The target is a bacterial Gfo/Idh/MocA family protein, possibly a single domain of it.

Target sequence: MEKIKVGIIGTGFIGPTHIEAIRRLGFVEVYALAGSSQDLAEEKAAKLGIQNAYGDYREMLKNKEIQVVHNCTPNHLHFEINRDIILAGKLPLMKD

Starting minibinder: MPHYTKEQLMANFAIQAALFELIYGGAGDKKKMAELAKARSKFNKAIDNGDDDEALRVIKEFFG

In silico complex, binder last:
């Protein structure tokens, strides 16, 4: 059975303990991370063992395999980014 | 509202519950854990009944 792919947007509070808790569910994969630049996203993804890094979350949202997205951005970006997640057919984890 | 699959709804609830448990279960907050147990019961019932709108409502009400 193929795991449900999860994307993470932002560099907010998300660390190894959070990723471990998600991975222990057994049926979800922390698949991608999007940051404010490609270099920062790649660095954070490598530290967290995440295979795919995006410098632009809008590019990540084009990936149809990603079904659930964790919005870890600052509060003033939540409405716009959560709207983009929903319009891409994905279910956001974060609320205002 | 977009239509979400059962798989999206189940994954979202499971992830948010796991993070909730990390925070409040680790702190020994029995009241918070009892609240989560009630939300999980409502969510599981909605999923079992095929009521995706109710399942989404439980997610938004408890975690939002």
């Amino acid at each position: 059975m193929e795991k449900i792919k999860v994307g993470i947007i932002g560099t907010g509070f998300i660390g190894p303990t959070h990723i471990e808790a998600i991975r222990r569910l057994g049926f979800v994969e922390v698949y991608a991370l999007a940051g404010s630049s490609q270099d920062l996203a790649e660095e954070k993804a490598a530290k967290l063992g995440i295979q795919n890094a995006y410098g632009d979350y809008r590019e990540m949202l084009k990936n149809k395999e990603i079904q659930v997205v964790h919005n870890c951005t600052p509060n003033h970006l939540h409405f716009e980014i959560n709207r983009d997640i929903i319009l891409a057919g994905k279910l956001p984890l974060m609320k205002d | 509202m977009p239509h979400y699959t059962k798989e999206q709804l189940m994954a979202n609830f499971a992830i948010q519950a796991a993070l909730f448990e990390l925070i409040y279960g680790g702190a020994g907050d029995k009241k918070k854990m009892a609240e989560l147990a009630k939300a999980r019961s409502k969510f599981n019932k909605a999923i079992d009944n095929g009521d995706d709108d109710e399942a989404l409502r439980v997610i938004k009400e408890f975690f939002g």

All structures and outcomes here are computed rather than measured, with changes in binding reflecting how a prediction model rates each variant's interface.

What does Ala14Ile/Leu22Thr do to the starting binder? It is predicted to weaken binding greatly. In the binder's first helix, Ala14 rests against the target's Leu25 and Phe27, and Leu22 against its Thr17 and His18. The model cannot place the mutant reliably, so neither replacement can be singled out. The starting sequence remains the working design.

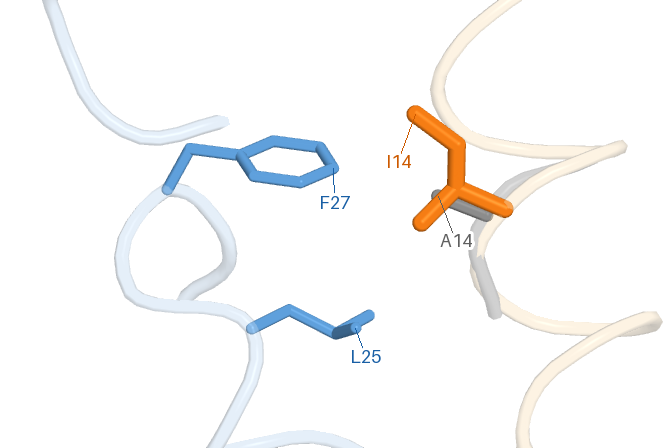
Ala14Ile beside the target's Leu25 and Phe27, with the old side chain gray, the new one orange and target residues blue. In every panel, a dashed line is a polar contact in that particular model; a bond that most other predictions lack is treated as absent in the text.

How does Ala14Phe/Leu22Asn fare at the same positions? It ranks worse. Binder Phe14 keeps both of the alanine's partners, but the shorter, polar Asn22 leaves the target's His18 and only grazes its Thr17. Lost packing there is a plausible cause, though the two replacements are not separated.

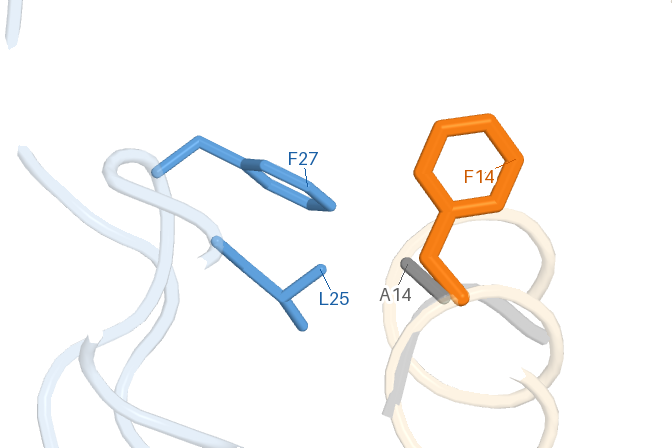
Ala14Phe with the target's Leu25 and Phe27.

What follows from Gln16Val/Lys60Glu? The modelled interface deteriorates sharply. Binder Gln16 lies against the target's Leu93 and hydrogen-bonds to its backbone, whereas valine can only pack. Position 60, in the binder's third helix, has no lasting target contact either way. The missing bond may matter, but the charge reversal could also contribute.

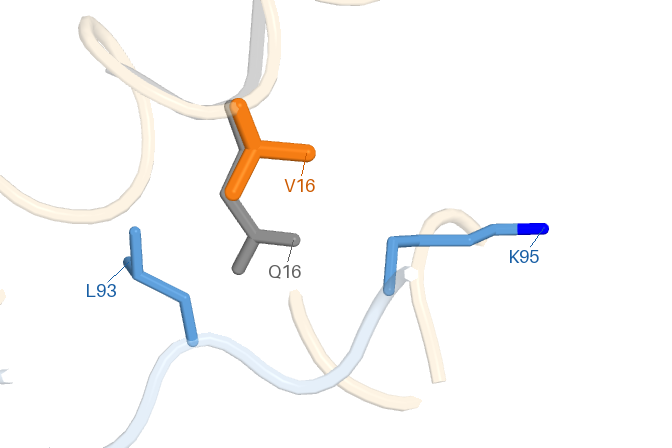
Gln16Val with the target's Leu93 and Lys95.

What happens when Tyr4Phe removes a hydroxyl from the binder's N-terminal loop? Binding is predicted to strengthen, and this mutant becomes the working design. Phenylalanine gives up a hydrogen bond to the backbone of the target's Lys90, keeps the packing on Lys90 and Leu91, and also reaches Ile86. This largely nonpolar patch seems to value the ring more than the hydroxyl.

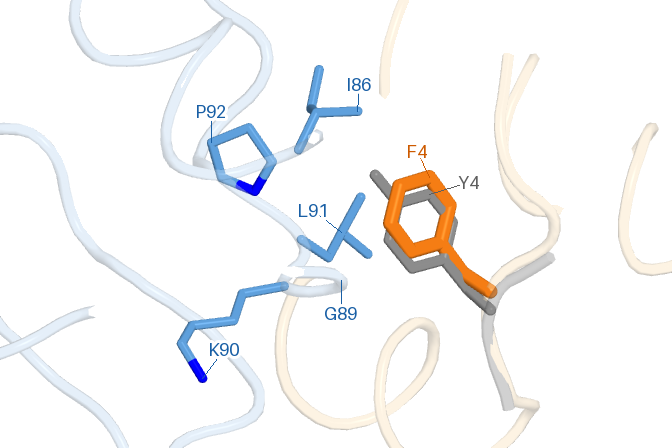
Tyr4Phe among the target's Ile86, Lys90 and Leu91.

Does Asp52Tyr, in the binder's third helix, make a difference? The mutant ranks about the same and is not kept. Neither side chain holds a contact with the target, which fits the lack of change.

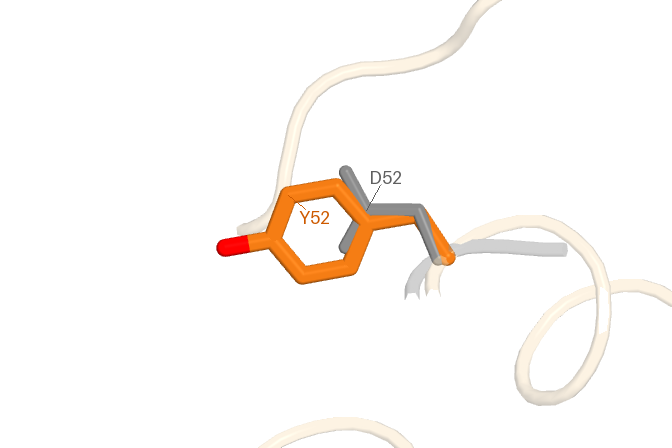
Asp52Tyr, with no target residue near enough to show.

What comes of Ile15Thr/Ile59Leu? The mutant is far inferior by the score. Binder Ile15 nestles against the target's Val6 and Ile22, while the smaller, more polar threonine keeps Ile22 but trades Val6 for His70. In the binder's third helix, Leu59 merely brushes the target's Met94, on which Ile59 packs. Either loosened hydrophobic contact could be responsible.

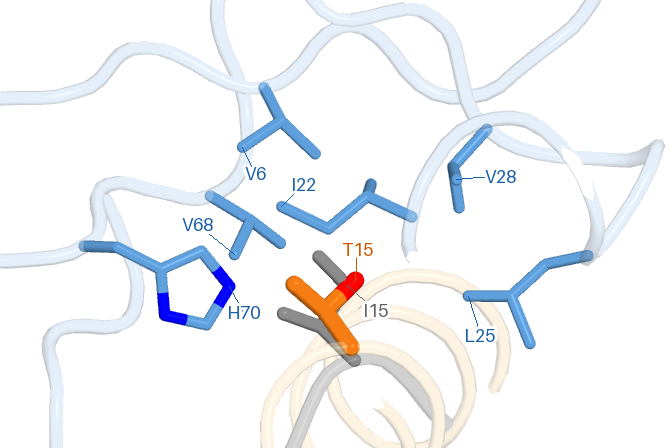
Ile15Thr near the target's Val6, Ile22 and His70.

How does the binder respond to Phe4His/Ile15Met? It ranks far worse. Histidine brings a polar ring to the patch formed by the target's Ile86, Lys90 and Leu91, and flexible methionine replaces the branched side chain against its Val6 and Ile22. With no dependable model of the complex, their separate effects are unknown.

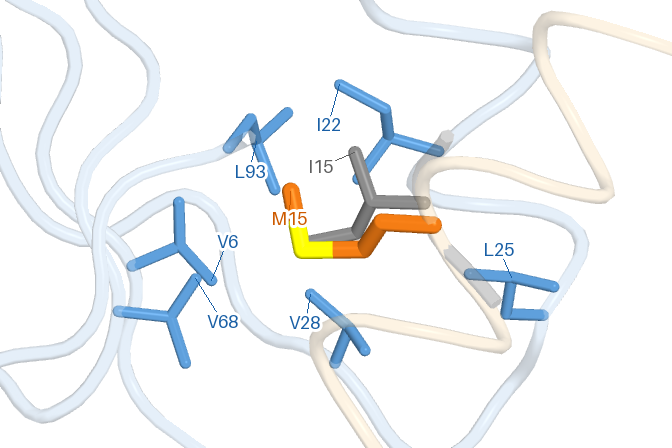
Ile15Met with the target's Val6, Ile22 and Leu93.

What about Pro2Met/Gln16Ile? Predicted binding weakens greatly, and the binder finds no convincing position. In the working design, Pro2 sits on the target's Ile86 and Gln16 on its Leu93. Like valine, isoleucine at binder position 16 cannot form a side-chain hydrogen bond, but losing the rigid proline may count as well.

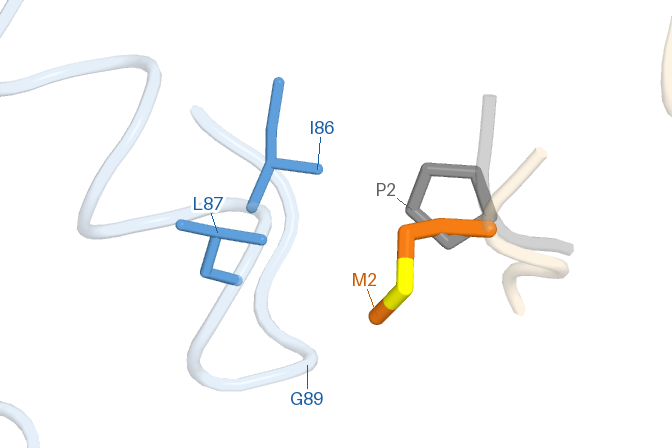
Pro2Met near the target's Ile86, Leu87 and Gly89.

What does Phe63Tyr do near the binder's C-terminus? The modelled interface deteriorates. The phenylalanine only skims the target's Met94, whereas tyrosine packs on both Met94 and Lys95. These contacts do not explain the loss, and they show that touching more of the target need not help.

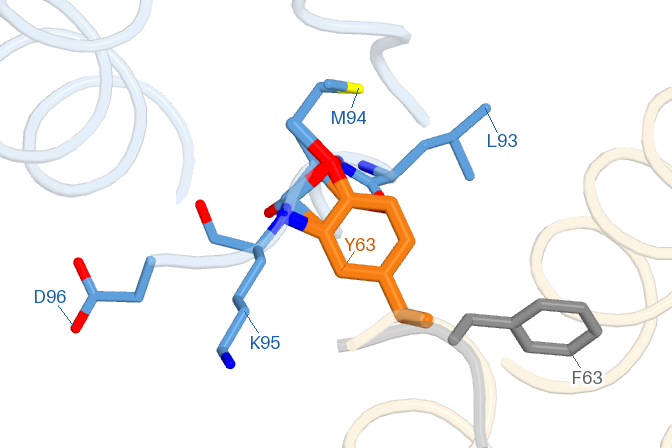
Phe63Tyr beside the target's Met94 and Lys95.

Where does Ala18Val/Leu19Thr lead? It is predicted to weaken binding. Binder Val18 presses more fully than alanine on the target's Ala21 and Leu25. Binder Thr19 gains the target's Phe13 and a hydrogen bond to its His18, but loses leucine's packing on Ile22 and His70. The polar bond may be a poor trade for that packing, or the valine may be crowded.

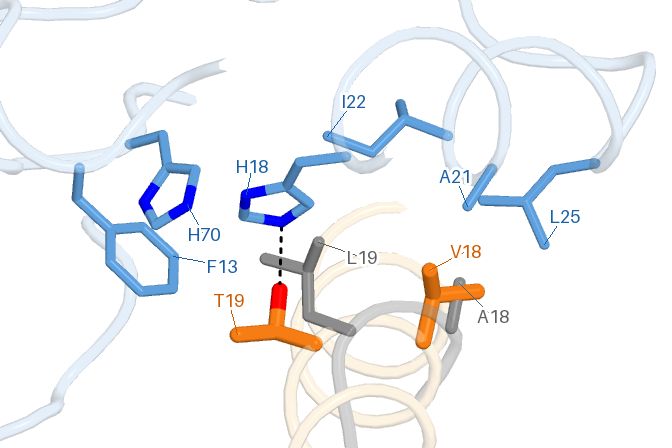
Leu19Thr and Ala18Val with the target's Phe13, His18, Ala21, Ile22 and Leu25.

What is the effect of Ala18Trp alone? The mutant is far inferior by the score and has no trustworthy placement. Binder Ala18 makes only light contact with Ala21 and Leu25 on a target helix. The likely reading is that the gap between the two helices has no room for tryptophan.

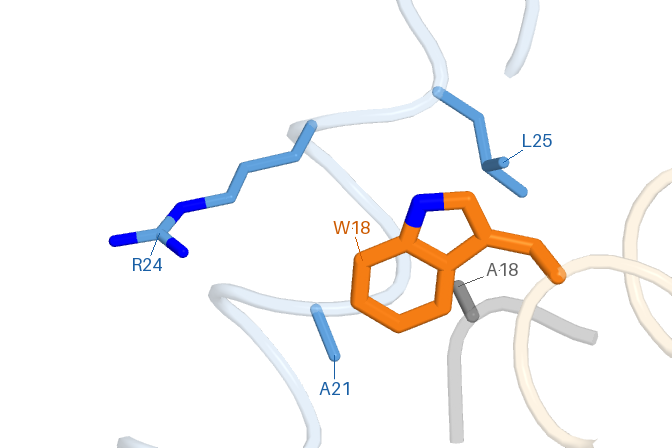
Ala18Trp facing the target's Ala21, Arg24 and Leu25.

How does Met1Ile/Gln8His compare with the working design? It ranks far worse, with no reliable bound structure. Binder Met1 hardly meets the target's Ile86, but binder Gln8 hydrogen-bonds to the backbone of the target's Gln67 and Gly89. A histidine ring probably cannot reproduce that geometry, although this replacement is not tested alone.

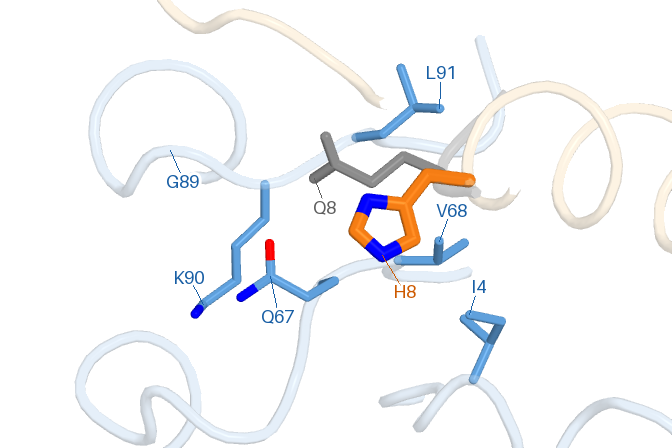
Gln8His among the target's Gln67, Gly89 and Leu91.

What happens with Asn12Gly/Ile23Glu, both in the binder's first helix? The modelled interface improves, and the mutant is the new working design. Binder Asn12 packs on the target's Leu91 and hydrogen-bonds to the backbone of its Pro92, while glycine just brushes Leu91 and Leu93. Binder position 23 has no persistent target contact before or after. The contacts do not account for the gain, and neither replacement can take sole credit.

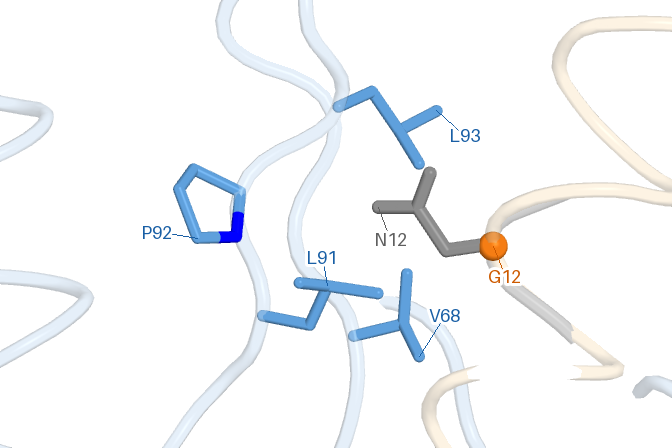
Asn12Gly with the target's Leu91, Pro92 and Leu93.

What does Leu19Asp/Phe63Pro bring? The mutant is inferior by the score. Binder Asp19 exchanges packing on the target's His18 and Ile22 for a hydrogen bond to its His70, and Pro63 drops the faint contacts with the target's C-terminal residues. A new salt bridge from binder Glu23 to target Lys95 does not make up the difference. As with threonine, a polar side chain at binder position 19 may sacrifice useful packing, though proline could also disturb the third helix.

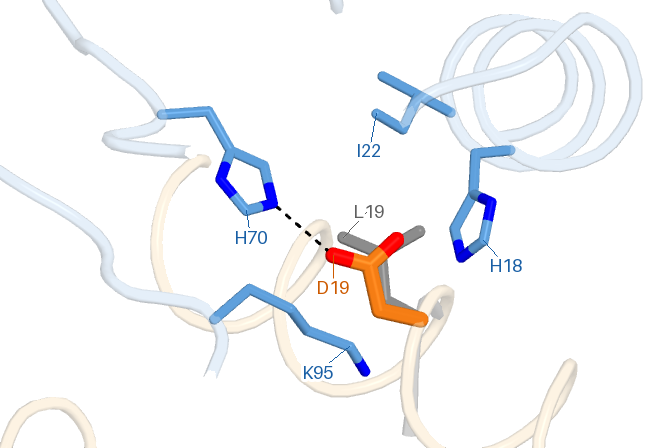
Leu19Asp near the target's His18, Ile22 and His70.

How does Leu22Ala fare by itself? Predicted binding weakens. The binder's leucine covers the target's Thr17 and His18, whereas alanine only grazes its Ala21, and binder Glu7 also loses contact with target Ile4. This single replacement suggests that leucine's reach matters, in line with the earlier threonine and asparagine mutants.

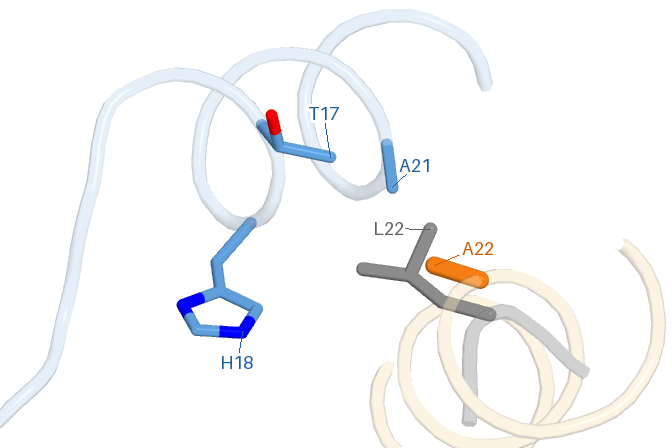
Leu22Ala with the target's Thr17, His18 and Ala21.

What results from Leu9Ala/Phe63Met? The modelled interface deteriorates severely. Binder position 9 makes only glancing contact with the target's Leu91 either way, and Met63 shifts from the target's last few residues onto its Leu93. Binder Glu7 again leaves target Ile4, while Glu23 pairs with target Lys95. These shifts hardly explain so large a loss, and the replaced side chains may instead support the binder's own fold.

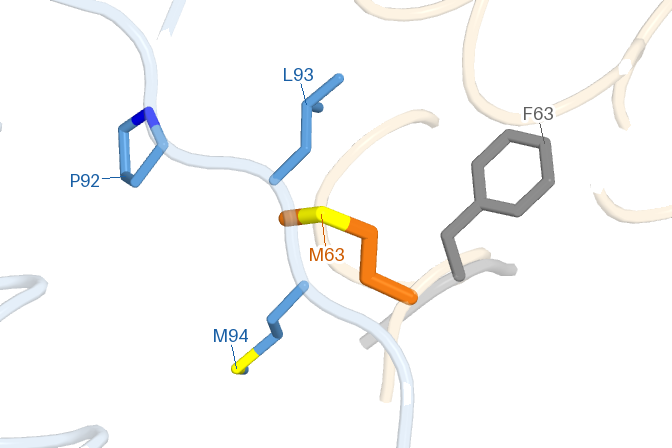
Phe63Met near the target's Pro92, Leu93 and Met94.

What does Met1Ser/Asp52Tyr do? The mutant ranks better and takes over as the working design. Neither binder position holds a target contact before or after, so the contacts offer no explanation. Asp52Tyr alone made little difference earlier, which hints at Met1Ser or the combination, but that comparison used a different working design.

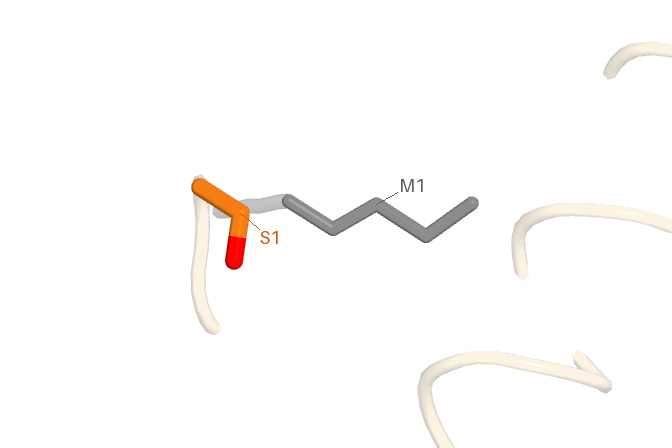
Met1Ser, with no target residue within drawing range.

Does His3Ser/Met10Lys alter the interface? Predicted binding is essentially unchanged, so the working design stays. Position 3, in the binder's loop, has no regular partner on the target, and position 10 only skims the target's Phe27 as either methionine or lysine. Both appear peripheral.

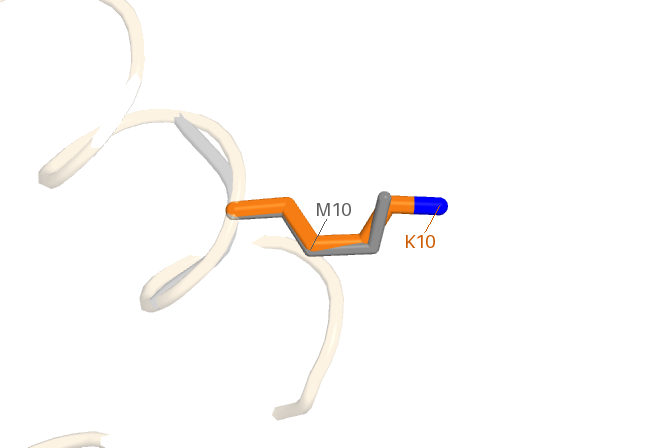
Met10Lys, with no target residue close enough to appear.

What is the outcome of Ala14Trp/Lys60Asn? The mutant is about level by the score and is not adopted. Binder Trp14 packs on the target's Leu25 and Phe27 just as alanine does, while Asn60 loses the lysine's contact with target Met94. Unless the two effects cancel, binder position 14 has room for a large ring, so bulk alone is unlikely to explain the earlier losses involving it.

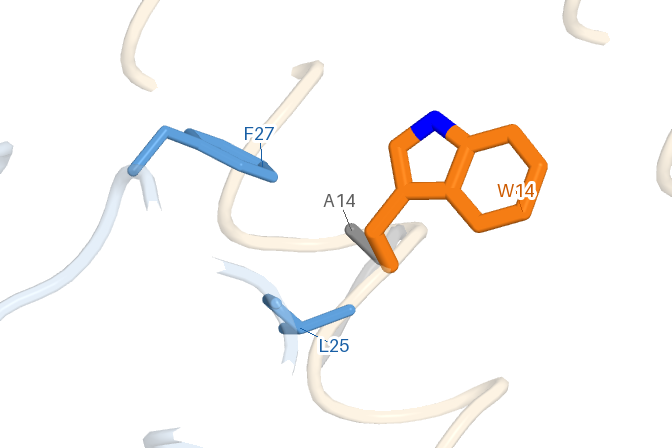
Ala14Trp against the target's Leu25 and Phe27.

The best design overall carries Met1Ser/Tyr4Phe/Asn12Gly/Ile23Glu/Asp52Tyr. It ranks far better than the starting binder, and its interface is predicted with confidence.

Final minibinder: SPHFTKEQLMAGFAIQAALFELEYGGAGDKKKMAELAKARSKFNKAIDNGDYDEALRVIKEFFG

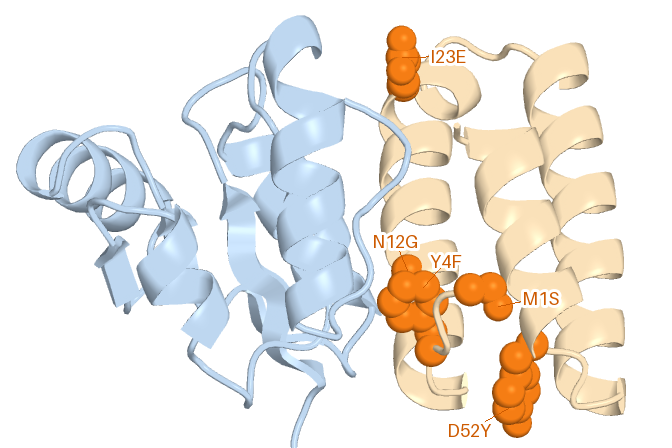
The whole final complex, with the target pale blue, the binder pale orange and side chains that differ from the start as orange spheres.

Against this target, the predictions favor a helix with a well-fitted hydrophobic face. Binder Ile15 sits against the target's Val6, Ile22 and Leu93, binder Leu19 against its His18 and Ile22, and binder Leu22 against its Thr17 and His18. Binder position 18, facing target Leu25, is best left small, whereas position 14 appears to accept alanine or tryptophan. In the binder's loop, phenylalanine is preferred to tyrosine at position 4, over the target's Lys90 and Leu91, with Pro2 nearby on target Ile86.

The favored designs also keep two glutamines that hydrogen-bond to the target's backbone: Gln8 to Gln67 and Gly89, and Gln16, in the final model, to Met94 and Lys95. In the third helix they retain Ile59, on target Met94, and Phe63. The predictions argue against tryptophan at binder position 18, a shortened side chain at 22 and tyrosine at 63. With less certainty, because the replacements came in pairs, they also disfavor polar residues at binder positions 15 and 19 and the loss of either glutamine.